# Minibinder design against the sulfite reductase beta subunit

The target was the beta subunit (hemoprotein) of sulfite reductase from Alphaproteobacteria.

Target sequence: MKVITANRLIDGEVVFQGENGAWVELIGEARLLEGKDAVAEALALAAKSVASREIVDPYDIEIKDENGKRVPERLREKIRAAGPTTHPALGKQARA

Starting binder: SEKEELRRIFDEYLEKIKDEDIKKYLKKKREDEFFDEIMGWIARALKKGMSYEETGEELVEFLKKLEQ

Predicted complex (target, then binder):
Amino acid sequence: MKVITANRLIDGEVVFQGENGAWVELIGEARLLEGKDAVAEALALAAKSVASREIVDPYDIEIKDENGKRVPERLREKIRAAGPTTHPALGKQARA
Amino acid sequence: SEKEELRRIFDEYLEKIKDEDIKKYLKKKREDEFFDEIMGWIARALKKGMSYEETGEELVEFLKKLEQ
Repeated sequence: MKVITANRLIDGEVVFQGENGAWVELIGEARLLEGKDAVAEALALAAKSVASREIVDPYDIEIKDENGKRVPERLREKIRAAGPTTHPALGKQARA
Repeated sequence: SEKEELRRIFDEYLEKIKDEDIKKYLKKKREDEFFDEIMGWIARALKKGMSYEETGEELVEFLKKLEQ
């Protein structure tokens, strides 16, 4: 299973290709791709977003399901996909 | 160079964190293979309005889980 990731041009944010070629910040909202033909078509669609200067450097990454969550297989991509939440971390900082 | 500038920014970031255990752990990441990605994470967290201390706490917890 693969998704397309890129960086948004105006702010450098890590984004993922969603439905209809829209770019989303959460990997859980990304379009899932099976097989090389689906990936090739998705990258061709992403090239239009590059031409319109919406994103840079689109590429596919491998993901797996870990207990119902989409998790990139490679460490580099785990760090990129792990954005800070819009919510504080649980546990210790709950007293902060 | 770009790498040196990122490391300078990282050093300035660390100076703003008060928790010495967080600083000690994160100093080791200055030479980490994925330093650029770690800096990207920090930048995005600060942009979303997290305090420096909050970014340090969350980043350390996250990175430690990846190392297990």

Every structure and effect reported here came from a computed assessment of the interface, not from measurement.

## 1. Position 48

Swapping binder lysine 48 to methionine gave a predicted loss. In helix 3, Lys48 had formed a salt bridge with target Glu25 and rested against target Pro84. The variant could not be placed with confidence, suggesting that the positive charge helped locate the binder. The starting design remained the current lead.

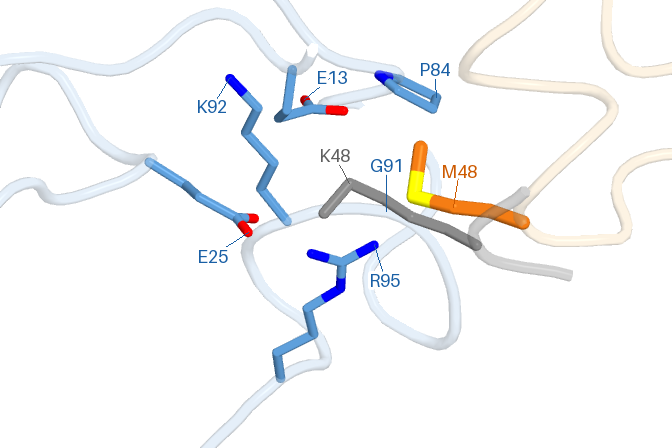
Lysine 48 to methionine near target Glu13, Glu25 and Pro84, with the old side chain gray, the new one orange and target residues blue. Here and below, any dashes link polar atoms that lie close in one sampled model; the text goes by what most predictions agree on, which may be fewer bonds.

## 2. Positions 29 and 34

With binder lysine 29 to tyrosine and phenylalanine 34 to valine, predicted affinity rose. Position 29, in helix 2, had no consistent target contact either way. Loop residue Val34 covered target Leu75, Arg76 and Ile79 as the larger ring had. Binder Trp41 gained target Ile79 and Gly83, while binder Arg44 left target Glu13 and binder Met50 left target Pro84. The smaller valine may have allowed closer seating, though neither swap was tested alone. Both were kept.

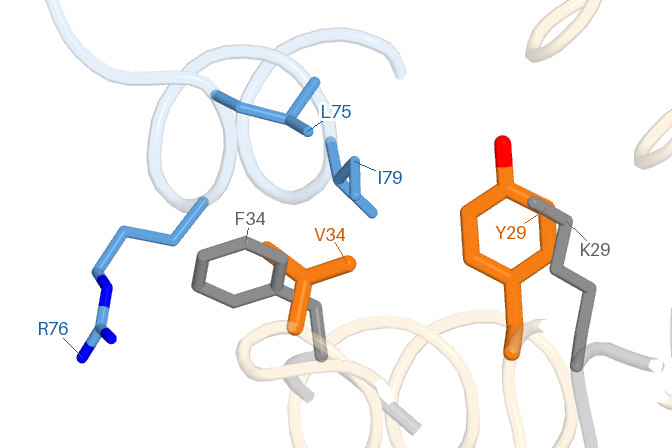
Phenylalanine 34 to valine and lysine 29 to tyrosine, with target Leu75, Arg76 and Ile79.

## 3. Positions 33 and 38

Binder glutamate 33 to methionine and isoleucine 38 to valine were computed to be strongly unfavorable. Loop residue Glu33 had only grazed target Arg76, and Ile38 in helix 3 had only grazed target Ile79. Such faint contacts did not explain why no reliable pose remained. The pair was dropped.

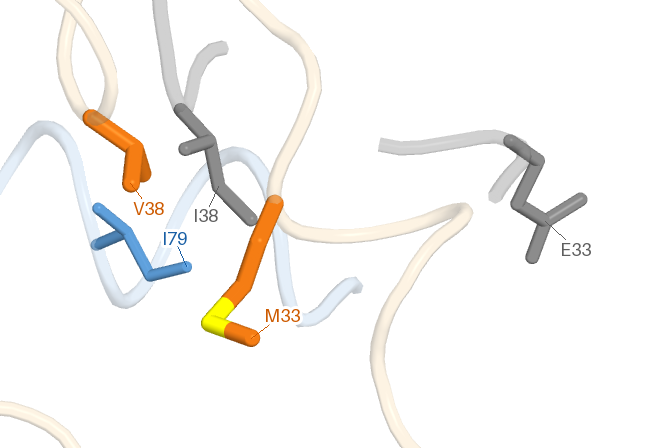
Isoleucine 38 to valine and glutamate 33 to methionine, with target Ile79.

## 4. Position 37

Predicted affinity increased when binder glutamate 37 was changed to valine. In helix 3, Glu37 had lain against target Arg76, Ile79 and Arg80. Valine kept the first two, and neighboring binder Asp36 formed a salt bridge with Arg76. A nonpolar group beside Ile79, with the charge supplied from next door, plausibly suited this patch. This became the current lead.

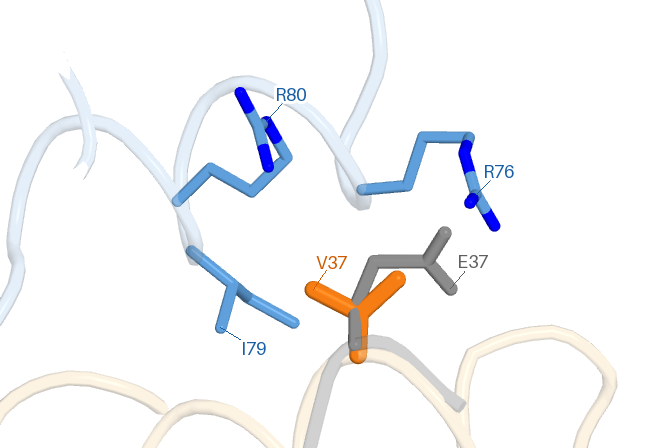
Glutamate 37 to valine beside target Arg76, Ile79 and Arg80.

## 5. Positions 9 and 45

This round combined binder isoleucine 9 to lysine with alanine 45 to glycine, for a predicted gain. Position 9, in helix 1, stayed clear of the target. Removing the methyl group at 45, in helix 3, left only a light touch on target Pro84. Binder Trp41 added packing on target Ala82 and binder Phe62 on target Lys78, while binder Leu66 lost target Leu75. Glycine perhaps made room for a closer approach, but its contribution was not isolated. Both swaps carried forward.

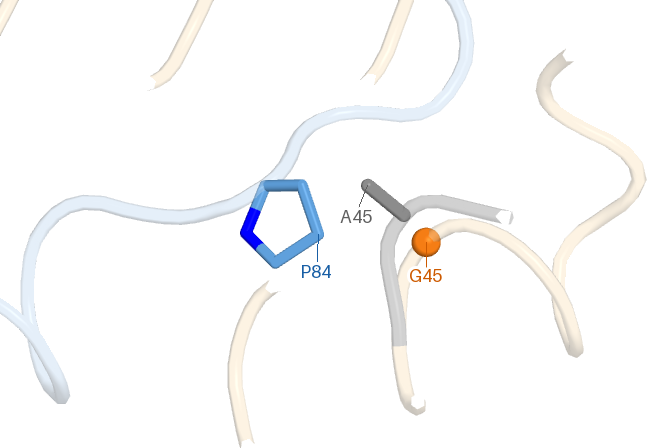
Alanine 45 to glycine beside target Pro84.

## 6. Positions 41 and 62

Binder tryptophan 41 to leucine and phenylalanine 62 to tyrosine brought a large predicted loss. From helix 3, Trp41 had spanned target Ile79, Ala82, Gly83 and Pro84; leucine reached only Ile79 and Gly83. In helix 4, Tyr62 hydrogen-bonded to the backbone of target Lys78 but lost Ile79. The binder shifted, and its Glu58 lost a hydrogen bond to target Thr85. The new polar contact apparently could not replace broad aromatic packing, and neither swap was kept.

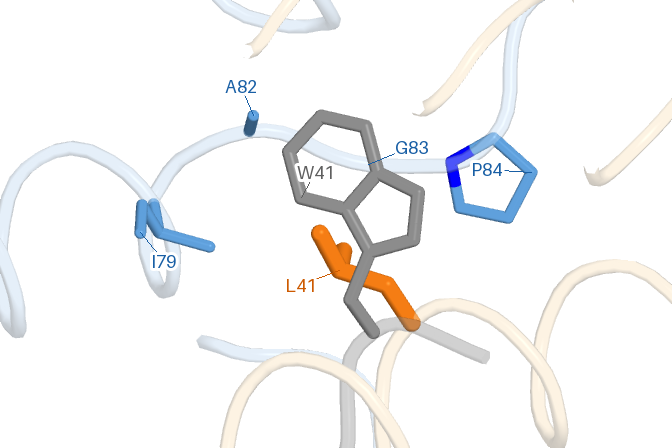
Tryptophan 41 to leucine, with target Ile79, Ala82, Gly83 and Pro84.

## 7. Positions 34 and 41

Predicted affinity fell sharply with binder valine 34 to aspartate and tryptophan 41 to phenylalanine. Asp34 made a salt bridge with target Arg76 but gave up target Leu75 and Ile79. Phe41 retained most of tryptophan's contacts but missed target Ala82. Both swaps reduced nonpolar coverage, a likely cost that the charge pair did not repay. The current lead stood.

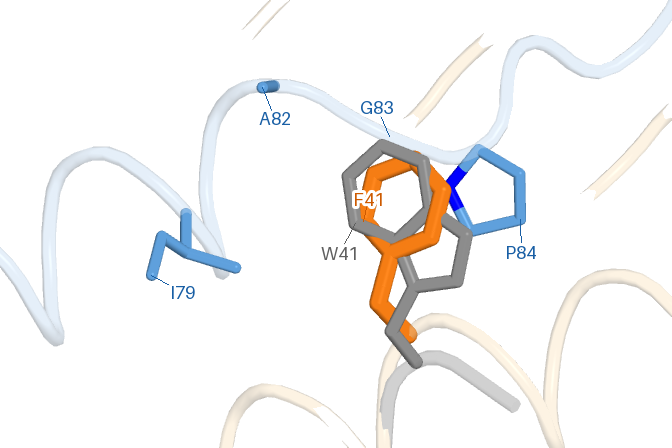
Tryptophan 41 to phenylalanine, with target Ile79, Ala82, Gly83 and Pro84.

## 8. Positions 41 and 58

Binder tryptophan 41 to isoleucine, paired with glutamate 58 to arginine, was computed to be highly unfavorable. Ile41 touched only target Pro84. In helix 4, Arg58 still bonded to the backbone of target Thr85 but lost glutamate's other hydrogen bond and packing there. Binder Lys48 also lost its salt bridge, which by then was with target Glu13. Shrinking position 41 had again accompanied a loss, though never as the sole swap. Both were discarded.

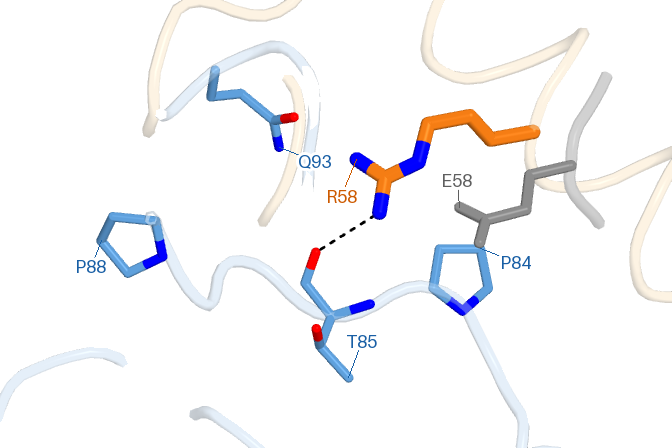
Glutamate 58 to arginine near target Pro84, Thr85 and Pro88.

## 9. Positions 33 and 63

Changing binder glutamate 33 to glutamine and leucine 63 to tyrosine decreased predicted affinity. Gln33 lost the marginal contact with target Arg76. In helix 4, Leu63 had packed against target Ile79, which tyrosine merely brushed, and binder Lys48 came away from target Pro84. The ring may have fitted less well than leucine, or the missing charge at 33 may have mattered. Neither was retained.

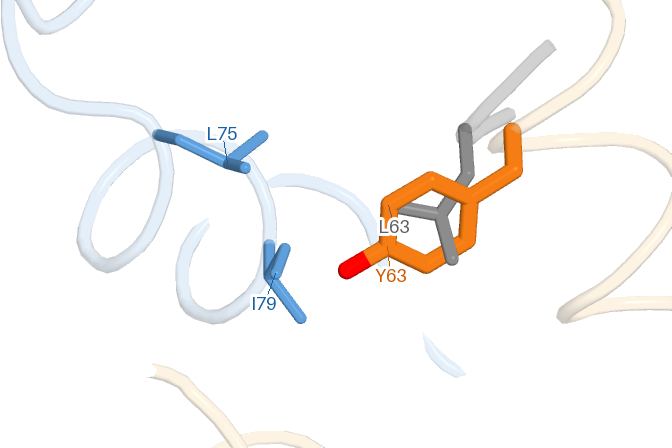
Leucine 63 to tyrosine near target Leu75 and Ile79.

## 10. Positions 62 and 63

A large predicted loss followed binder phenylalanine 62 to tyrosine and leucine 63 to phenylalanine. Tyr62 kept target Ile79 but lost Lys78 and Ala82, while Phe63 made no lasting contact. The pose moved, pulling binder Val34 off its patch and bringing binder Glu2 against target Leu9 and Val56. Extra bulk on this face of helix 4 probably disturbed the fit, and the pair was set aside.

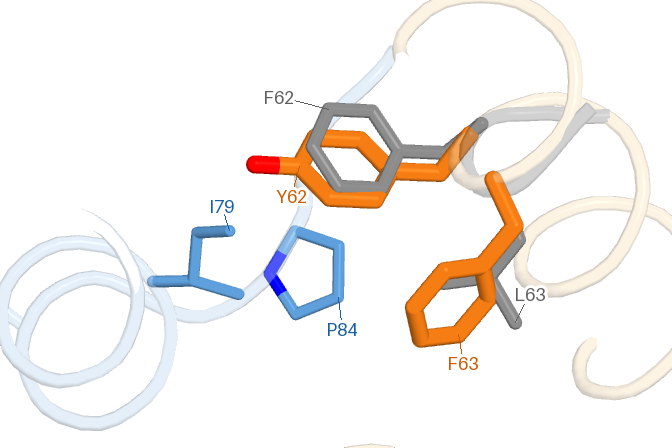
Phenylalanine 62 to tyrosine and leucine 63 to phenylalanine near target Ile79 and Pro84, with the old binder laid onto the new pose.

## 11. Positions 44 and 48

With binder arginine 44 to glutamate and lysine 48 to aspartate, predicted affinity fell steeply. In helix 3, Arg44 had packed on target Val14 and Pro84 and hydrogen-bonded to the Gly83 backbone, despite lying near the positive target Arg80. Lys48 had paired with target Glu13. No dependable pose emerged, plausibly because the acids lost these bonds and repelled target Asp11 and Glu13. The current lead was unchanged.

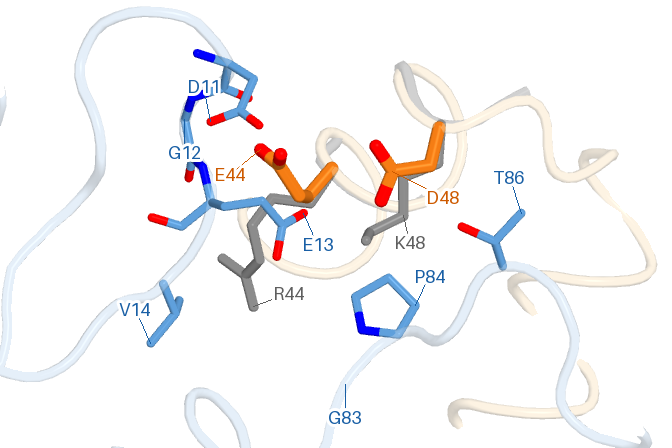
Arginine 44 to glutamate and lysine 48 to aspartate, laid onto the earlier pose near target Asp11, Glu13, Val14, Gly83 and Pro84.

## 12. Positions 38 and 48

Binder isoleucine 38 to histidine and lysine 48 to isoleucine also produced a large predicted loss, with no trustworthy placement. Ile48 could not pair with target Glu13, consistent with the earlier replacements of this lysine. Ile38 had scarcely met target Ile79, but may have supported the binder's own fold. Both swaps were dropped.

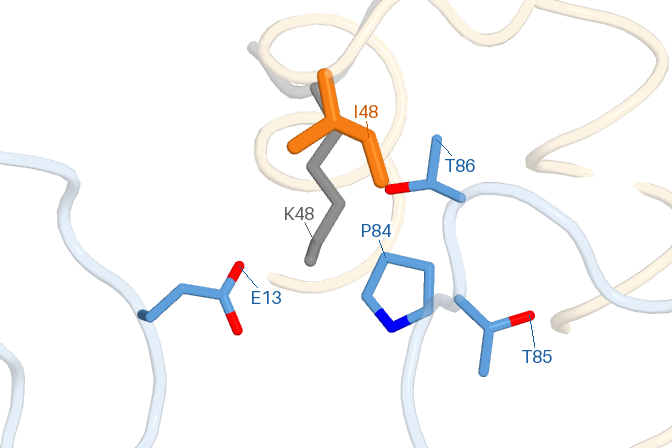
Lysine 48 to isoleucine, laid onto the earlier pose near target Glu13, Pro84 and Thr85.

## 13. Positions 37 and 50

Binder valine 37 to glutamate and methionine 50 to tyrosine left predicted affinity about level. Glu37 regained target Arg80 and formed a salt bridge with target Arg76, while binder Asp36 lost its own. In the loop, Tyr50 lay against target Pro84, as methionine had again been doing. One salt bridge seemingly stood in for another, although opposing effects of the two swaps were possible. The current lead stayed.

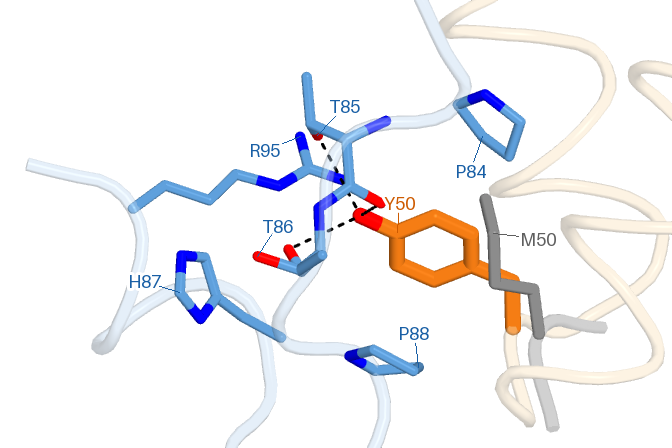
Methionine 50 to tyrosine near target Pro84, Thr85 and Pro88.

## 14. Positions 33 and 59

Binder glutamate 33 to aspartate and leucine 59 to isoleucine were computed to be roughly neutral. The backbone of Asp33 hydrogen-bonded to target Arg76. Position 59, in helix 4, lost its faint contact with target Ile79, while binder Ile38 gained packing there. These conservative swaps appeared only to redistribute peripheral contacts and were not kept.

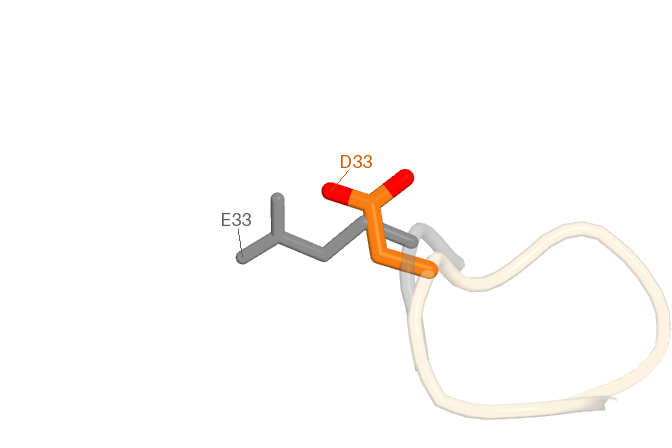
Glutamate 33 to aspartate, with no target residue close enough to be drawn.

## 15. Positions 7 and 66

Predicted affinity rose with binder arginine 7 to lysine and leucine 66 to glutamine. Position 7, in helix 1, made no stable target contact before or after. Near the end of helix 4, Leu66 had rested on target Lys78, whereas glutamine rested on target Leu75. Binder Lys48 lost its packing on target Pro84. A polar residue may suit this edge, but the contacts offered no clear explanation. Both swaps entered the current lead.

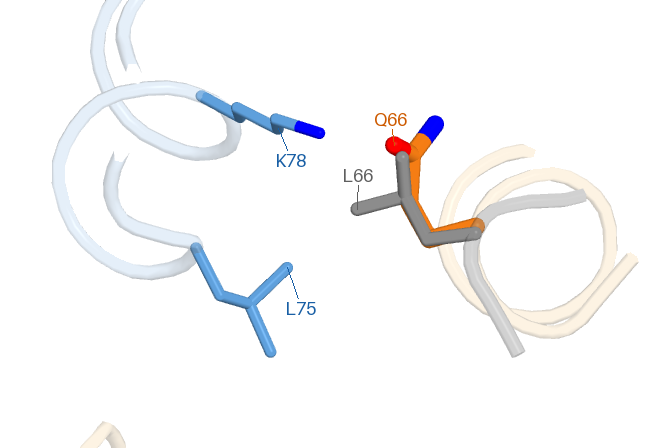
Leucine 66 to glutamine near target Leu75 and Lys78.

## 16. Positions 34 and 50

Binder valine 34 to tyrosine and methionine 50 to leucine greatly decreased predicted affinity. The binder adopted a different pose, with Tyr34 keeping target Arg76 but losing Leu75 and Ile79, and Leu50 losing target Pro84. A bulky polar ring at 34 may have fitted poorly, though the swap at 50 could share responsibility. Neither was retained.

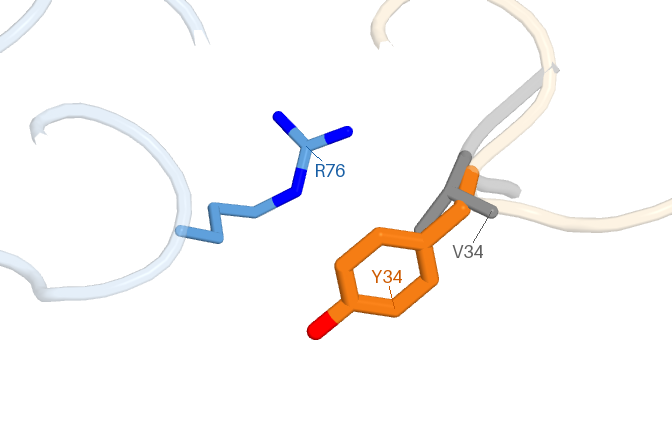
Valine 34 to tyrosine near target Arg76, with the old binder laid onto the new pose.

## What the predictions favor

The best design came from round 15, with a confidently modelled interface and a large predicted gain over the start. It carried Lys7, Lys9, Tyr29, Val34, Val37, Gly45 and Gln66.

Final binder: SEKEELKRKFDEYLEKIKDEDIKKYLKKYREDEVFDVIMGWIARGLKKGMSYEETGEELVEFLKKQEQ

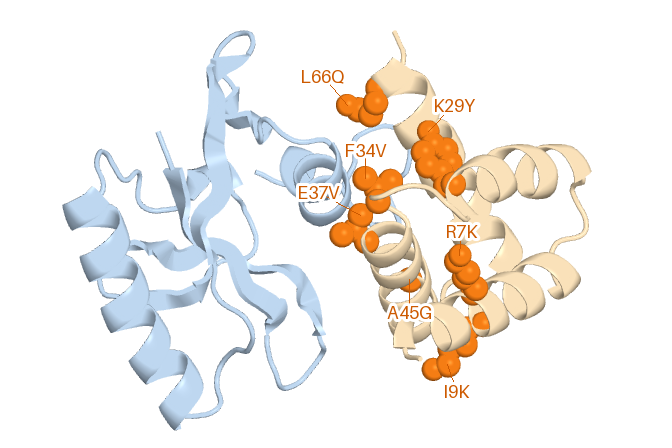
The final complex, with the target pale blue, the binder pale orange and side chains that differ from the start as orange spheres.

The predictions favored nonpolar coverage of the target from Leu75 to Pro84, centered on Ile79. On the binder, that meant a broad tryptophan at 41, phenylalanine at 62, leucine at 63 and compact valines at 34 and 37, although glutamate at 37 was tolerated alongside Tyr50. Beside target Pro84, they accommodated glycine at 45 and methionine or tyrosine at 50.

Around this core, they favored complementary polar contacts: binder Asp36 with target Arg76, binder Glu58 with target Thr85, and the positive binder Arg44, Lys47 and Lys48 with the target's Gly83 backbone, Asp11 and Glu13, respectively.

The predictions argued against removing the positive charge at 48, shrinking Trp41, enlarging 62 or 63, replacing Ile38, and placing aspartate or tyrosine at 34. Only the warning at 48 was supported by a single swap; the others rested on pairs.